Side-chain changes in a minibinder against a hydrogenase maturation protease

The target is a hydrogenase maturation protease from the Bacteroidota/Chlorobiota group.

Target sequence: MMIDQKNTTLVLGLGNDILGDDAIGLLAAREIKNKFPDKVDVVEAAVSGFEIMEILEGYESVLLLDAVVTKLHPPGSILELSKEQFENVVAISPHYMGLPDVFRYAEKMKIPFPKQIRIIAMEIEPPYEIIEGLSEPVQKSLPKFIEKGSSILSELLHNNSTK

Starting binder sequence: MSRKELYKLIREISKIFEKLERGELTWEEVIELVEEILKEAGEVDEEAKDVLEIMVEDYLKYALKNGKITEEELEEWRKLR

Modelled complex:
């Protein structure tokens, strides 16, 4: 999948439209695209970790939007993942599988890769089957998830514009 | 090896593991297909082969957690390295 990159900041929504709450990152990305026209590139993807490497190449800043199953928080909880938590999330989310290795690859192969990566995720129940629509807790938290993502994105855009 | 060629091989490996997760390939078929891709990569770019081997290892660890392969099968892969 090749992206016609128009901006240096990327919003990447991860998930699967046919797996219920696992669509939350895709839905949030769509709403954020409407709020930041022409200021960011927005990509929706249902891919595993290493395929994300192709998407991230060439961007300076990235906001990742996803679902997570930690079983440590109620469904609908919104988490921002630090670098340390990011490494732990790889063990519990197939969407992030291999991301630490992607950073090592980019450095070793001298691939231009984002220096700023911000990740927010919403806690969901495991998606067992093909289901349309969001569960009630996830649907109720979606506006806050979009607001949090928008706030982070504004920070990324402000930092780039003041340099 | 061009990055376009590398990304193509990454997508091929991802598709193989998607099929394993769906029960559409046996372990023997997965290994045969993956080794062919790794051989192709290694003939032109040893660093690309190293990258792809790490990717395969990560997919296998995930498959183990999901009960799609056994620890014995993962060790068989590691012995081939």

All structures and binding outcomes described here are computed predictions, not measurements.

Candidate 1 changes binder tyrosine 7 to phenylalanine and aspartate 50 to isoleucine, and the predicted effect is strongly negative. In the starting design, Tyr7 of the first helix lies against target Met53, Glu54 and Glu57 and hydrogen bonds to Glu57, while Asp50 of the third helix has no consistent target contact. The candidate cannot be placed reliably on the target. Loss of the tyrosine hydroxyl is a plausible cause, but the changes are not tested separately.

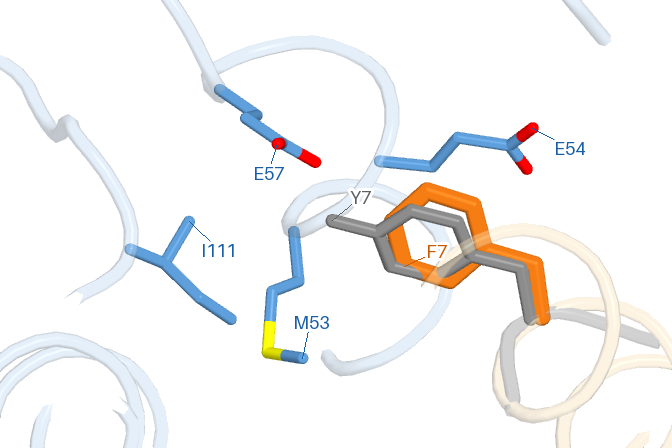
Tyrosine 7 to phenylalanine, overlaid on the earlier pose near target Met53, Glu54 and Glu57, with the old side chain gray, the new one orange and target residues blue. Each close-up shows one of several predicted models, with close polar atoms joined by dashes; some don't hold up in repeat predictions, and the text doesn't count them.

Candidate 2 changes tyrosine 7 to arginine and glutamate 47 to tyrosine. The pair is predicted to be severely damaging, and no dependable pose emerges. Arginine could in principle pair with the target's glutamates, but it lacks the ring that Tyr7 rests on Met53. Replacing Glu47 in the third helix also removes an acid beside target Lys108, so either change could be responsible.

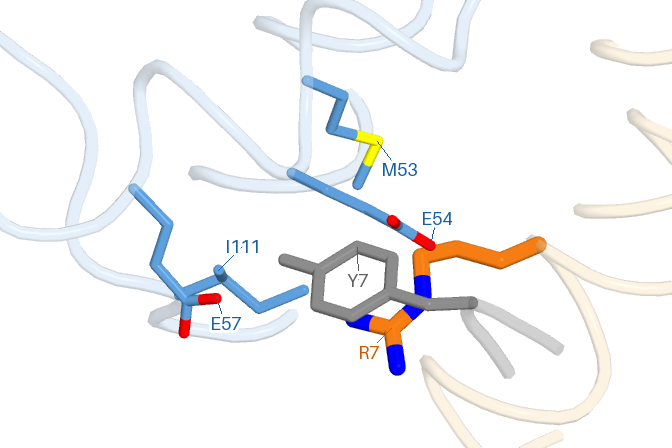
Tyrosine 7 to arginine, with target Met53, Glu54 and Glu57.

In candidate 3, isoleucine 10 to glutamate, the modelled interface deteriorates sharply. Binder Ile10, in the first helix, covers target Phe50 and Glu51, whereas the variant has no credible bound position. A carboxylate is probably a poor fit between an aromatic ring and another acid.

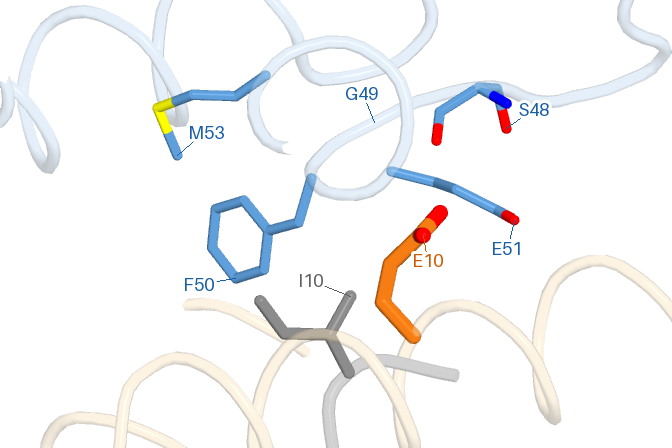
Isoleucine 10 to glutamate, with target Phe50, Glu51 and Met53.

Candidate 4, glutamate 47 to valine, is predicted to be tolerated, with no clear gain. The side chain trades its contact with target Lys108 for a nonpolar one with Met109, and binder Ser14 gains a hydrogen bond to target Glu51. The position evidently does not require an acid. The starting design remains the best design so far.

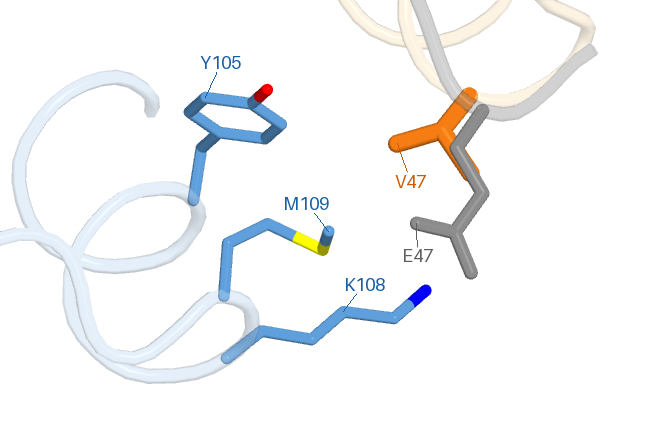
Glutamate 47 to valine, with target Tyr105, Lys108 and Met109.

Candidate 5 changes tyrosine 59 to glutamate and is predicted to be advantageous. Tyr59, in the third helix, touches target Met97 and Ser48 and hydrogen bonds to the latter; glutamate keeps only the Met97 contact. Elsewhere, binder Val51 reaches target Phe50 and binder Ser14 hydrogen bonds to target Glu51. The local contacts do not explain the gain, although removing the ring may let the helices settle more closely. This becomes the best design so far.

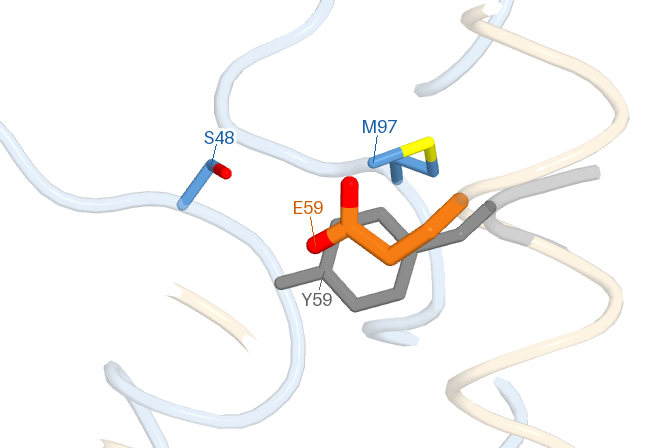
Tyrosine 59 to glutamate, with target Ser48 and Met97.

For candidate 6, methionine 55 to tryptophan, the predicted effect is strongly negative. Binder Met55 extends from the third helix onto target Phe50, and with tryptophan the complex is no longer modelled with confidence. The rigid indole may be too bulky for a space that flexible methionine can fill.

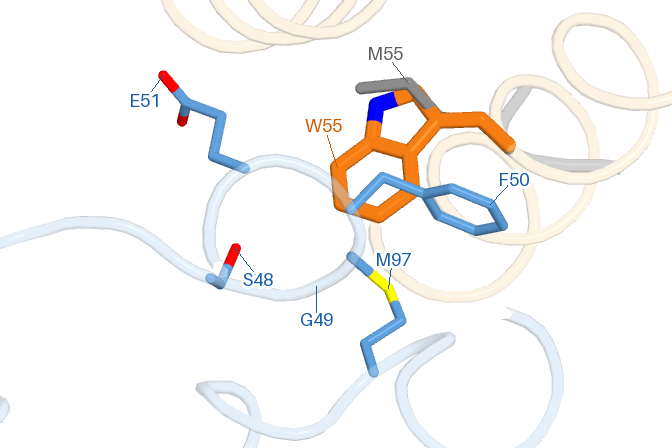
Methionine 55 to tryptophan, overlaid on the earlier pose near target Phe50, Glu51 and Met97.

With candidate 7, glutamate 59 to isoleucine, the modelled interface deteriorates. The side chain leaves target Met97 and only grazes Phe50, and the binder shifts. Binder Leu6 moves from target Tyr105 to Met109, binder Val51 and Ile54 pick up target Met109 and Lys108 respectively, and binder Ile10 loses its contact and Ser14 its hydrogen bond with target Glu51. Since glutamate fares better than both tyrosine and isoleucine, hydrophobic bulk seems unhelpful here.

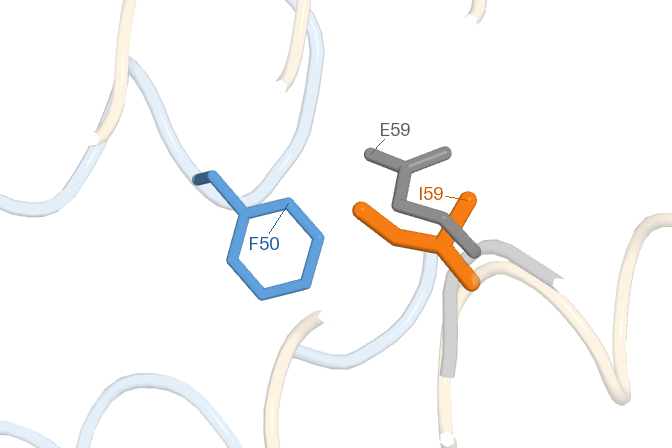
Glutamate 59 to isoleucine, with the old binder overlaid on the new pose near target Phe50.

Candidate 8 combines arginine 3 to lysine with glutamate 47 to leucine, and is predicted to be highly damaging. In the best design so far, Arg3 of the first helix forms a salt bridge with target Glu57 and touches Ile111, while Glu47 pairs with target Lys108 and touches Met109. The candidate yields no trustworthy pose. The earlier tolerance of valine at position 47 casts suspicion on the loss of arginine's longer reach, although leucine may also contribute.

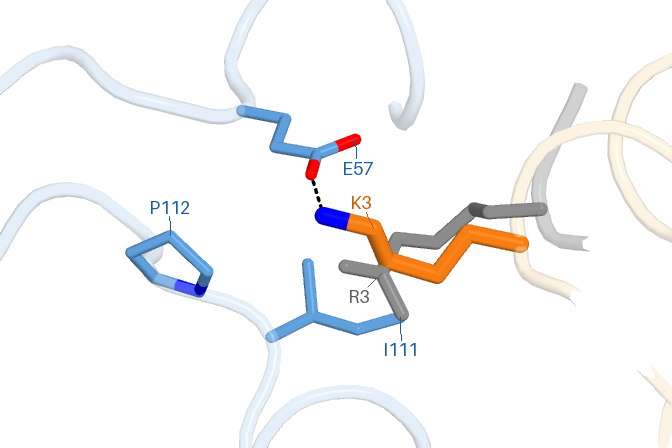
Arginine 3 to lysine, with target Glu57, Ile111 and Pro112.

The predicted effect of candidate 9, tyrosine 62 to leucine, is negative. Tyr62, in the third helix, spans target Pro94 and Met97, but leucine reaches only Met97, and binder Glu47 also loses touch with target Met109. Aromatic rings stack well on proline, which may be what leucine cannot replace.

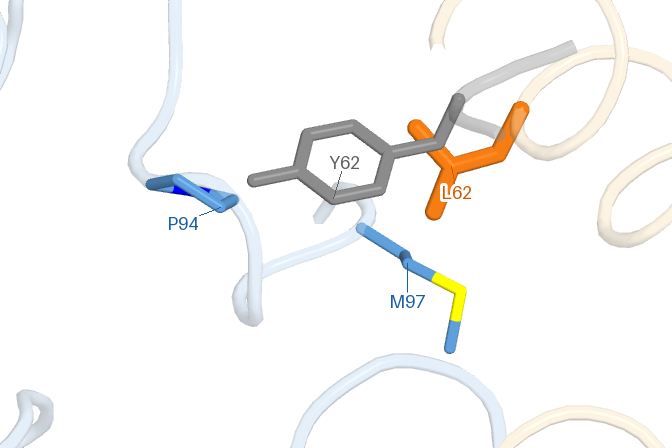
Tyrosine 62 to leucine, with target Pro94 and Met97.

In candidate 10, aspartate 58 to tyrosine, the modelled interface improves. Asp58, in the third helix, sits close to the like charge of target Asp101. Tyrosine instead lies against target Phe50, Glu87, Met97, Gly98 and Asp101, and hydrogen bonds to both acids. The gain probably comes from replacing repulsion with packing and a polar partner. The change joins Glu59 in the best design so far.

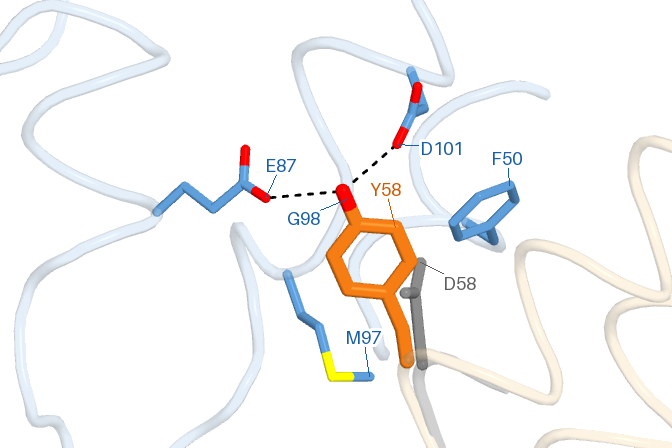
Aspartate 58 to tyrosine, with target Phe50, Glu87, Met97, Gly98 and Asp101.

Candidate 11 changes glutamate 47 to lysine and valine 51 to isoleucine, and the predicted effect is neutral. Lys47 gives up the salt bridge to target Lys108 but still touches Met109. Ile51, in the third helix, meets the same target rings as valine, Phe50 and Tyr105, and binder Tyr58 loses target Glu87. Those lost polar contacts appear dispensable, unless the changes offset each other. Neither change is kept.

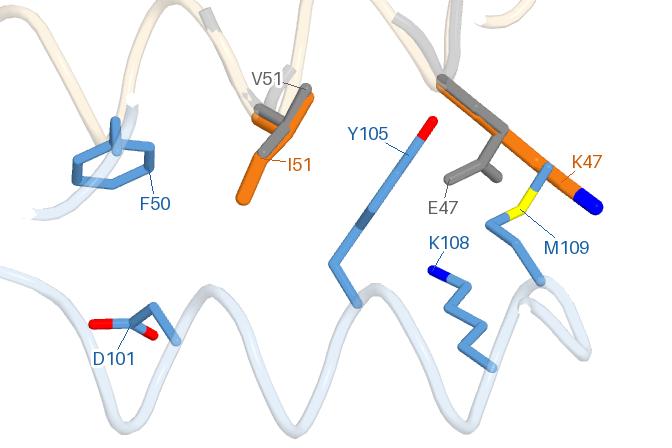
Valine 51 to isoleucine and glutamate 47 to lysine, with target Phe50, Tyr105, Lys108 and Met109.

Candidate 12, lysine 15 to arginine, leaves the modelled interface about as good as before. Lys15, in the first helix, has no lasting contact with the target, whereas arginine forms a salt bridge with target Glu51. Competition from water may limit the value of this ion pair, and the candidate is not carried forward.

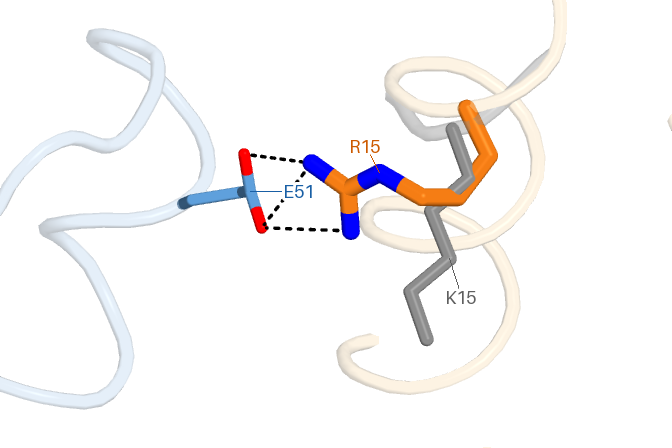
Lysine 15 to arginine, with target Glu51.

Candidate 13, arginine 11 to asparagine, is predicted to be damaging. Arg11, in the first helix, rests on target Glu51 and forms a salt bridge with Glu54. The short, neutral asparagine only brushes Glu51, and binder Tyr58 loses target Glu87. This acidic stretch of the target appears to favor a long, positive side chain here.

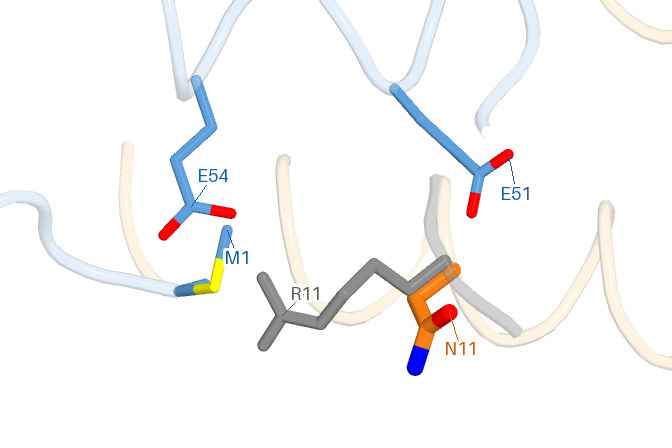
Arginine 11 to asparagine, with target Met1, Glu51 and Glu54.

Candidate 14 pairs lysine 15 to arginine with valine 51 to phenylalanine, and the modelled interface improves greatly. Phe51 keeps valine's contacts with target Phe50 and Tyr105 and extends to Met53 and Val102. Arg15 again pairs with target Glu51, while binder Tyr58 loses target Glu87. Because Arg15 alone makes little difference, the gain most likely comes from the ring filling a hydrophobic hollow that valine and isoleucine only partly occupy. Both changes enter the best design so far.

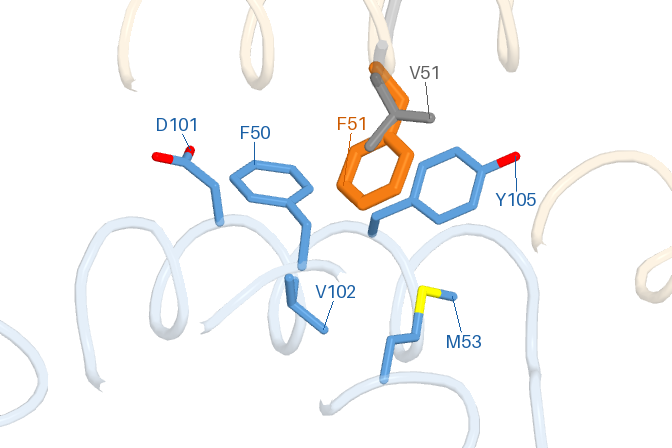
Valine 51 to phenylalanine, with target Phe50, Met53, Val102 and Tyr105.

Candidate 15 changes isoleucine 10 to methionine and serine 14 to asparagine, with a negative predicted effect. Met10 stays on target Phe50 but trades Glu51 for Met53, while Asn14, in the first helix, keeps serine's hydrogen bond to target Glu51. Binder Arg15 loses its salt bridge, and binder Tyr58 no longer packs against target Asp101. The new side chains may disturb the fit around target Glu51, but their separate effects are unknown.

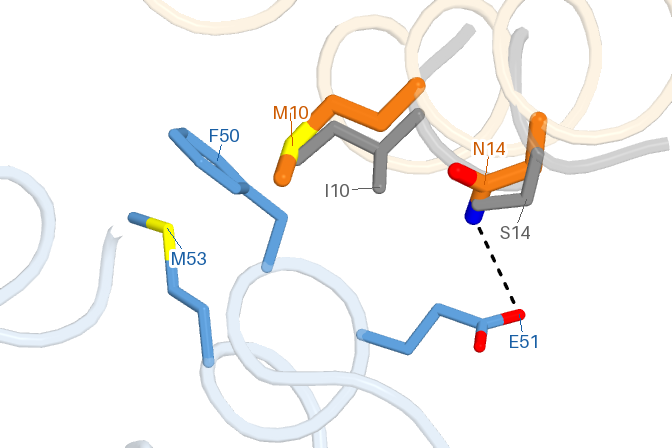
Isoleucine 10 to methionine and serine 14 to asparagine, with target Phe50, Glu51 and Met53.

Candidate 16, arginine 15 to histidine with methionine 55 to glutamate, is predicted to be severely damaging. Arg15 pairs with target Glu51 and Met55 rests on target Phe50, but with both replaced no reliable pose is found. As earlier designs manage without that salt bridge, placing a charge against target Phe50 is the likelier cause, though it is not isolated.

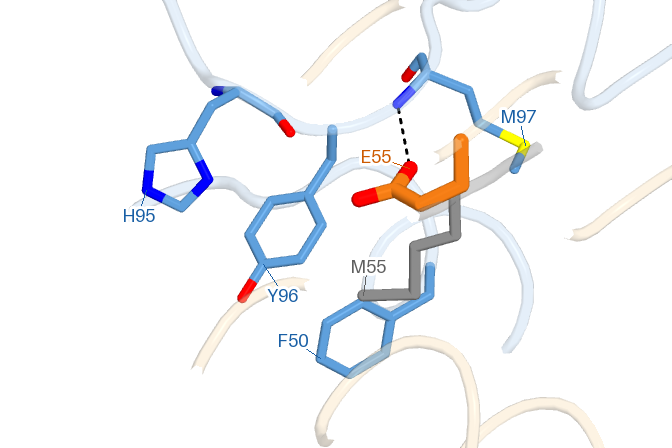
Methionine 55 to glutamate, with target Phe50, His95, Tyr96 and Met97.

The best design overall is candidate 14, which carries lysine 15 to arginine, valine 51 to phenylalanine, aspartate 58 to tyrosine and tyrosine 59 to glutamate. Its interface is modelled with confidence and is predicted to be far better than that of the starting design.

Final binder sequence: MSRKELYKLIREISRIFEKLERGELTWEEVIELVEEILKEAGEVDEEAKDFLEIMVEYELKYALKNGKITEEELEEWRKLR

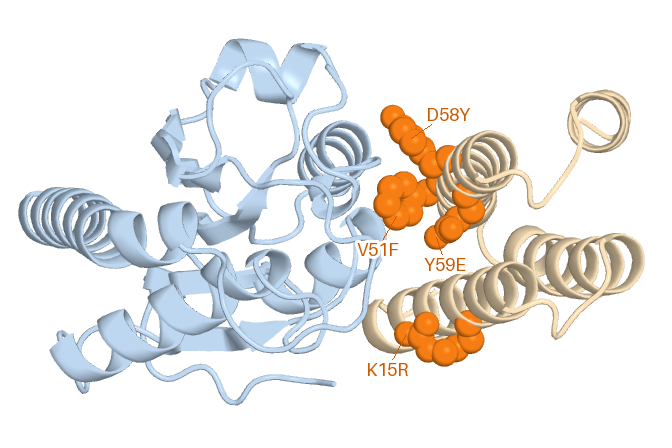
The final complex, with the target pale blue, the binder pale orange and the side chains that differ from the start as orange spheres.

The predictions favor a binder that surrounds target Phe50 with well-fitting, largely nonpolar side chains: Ile10, Phe51, Met55 and Tyr58. Aromatic rings suit position 51, which reaches target Met53, Val102 and Tyr105; position 58, which hydrogen bonds to target Asp101; and position 62, which covers target Pro94 and Met97.

Along the target's acidic stretch of Glu51, Glu54 and Glu57, the predictions favor positive charges and hydrogen bond donors on the binder's first helix. Arg11 has the most direct support, Arg3, Tyr7 and Ser14 are changed only in pairs, and Arg15 adds little alone. Binder position 47 accepts varied side chains, and position 59 does best with glutamate, although it makes no steady target contact in the final model.

The predictions disfavor acids facing target Phe50 or Asp101, tryptophan at binder position 55, hydrophobic bulk at position 59, and shorter side chains at positions 11 and 62.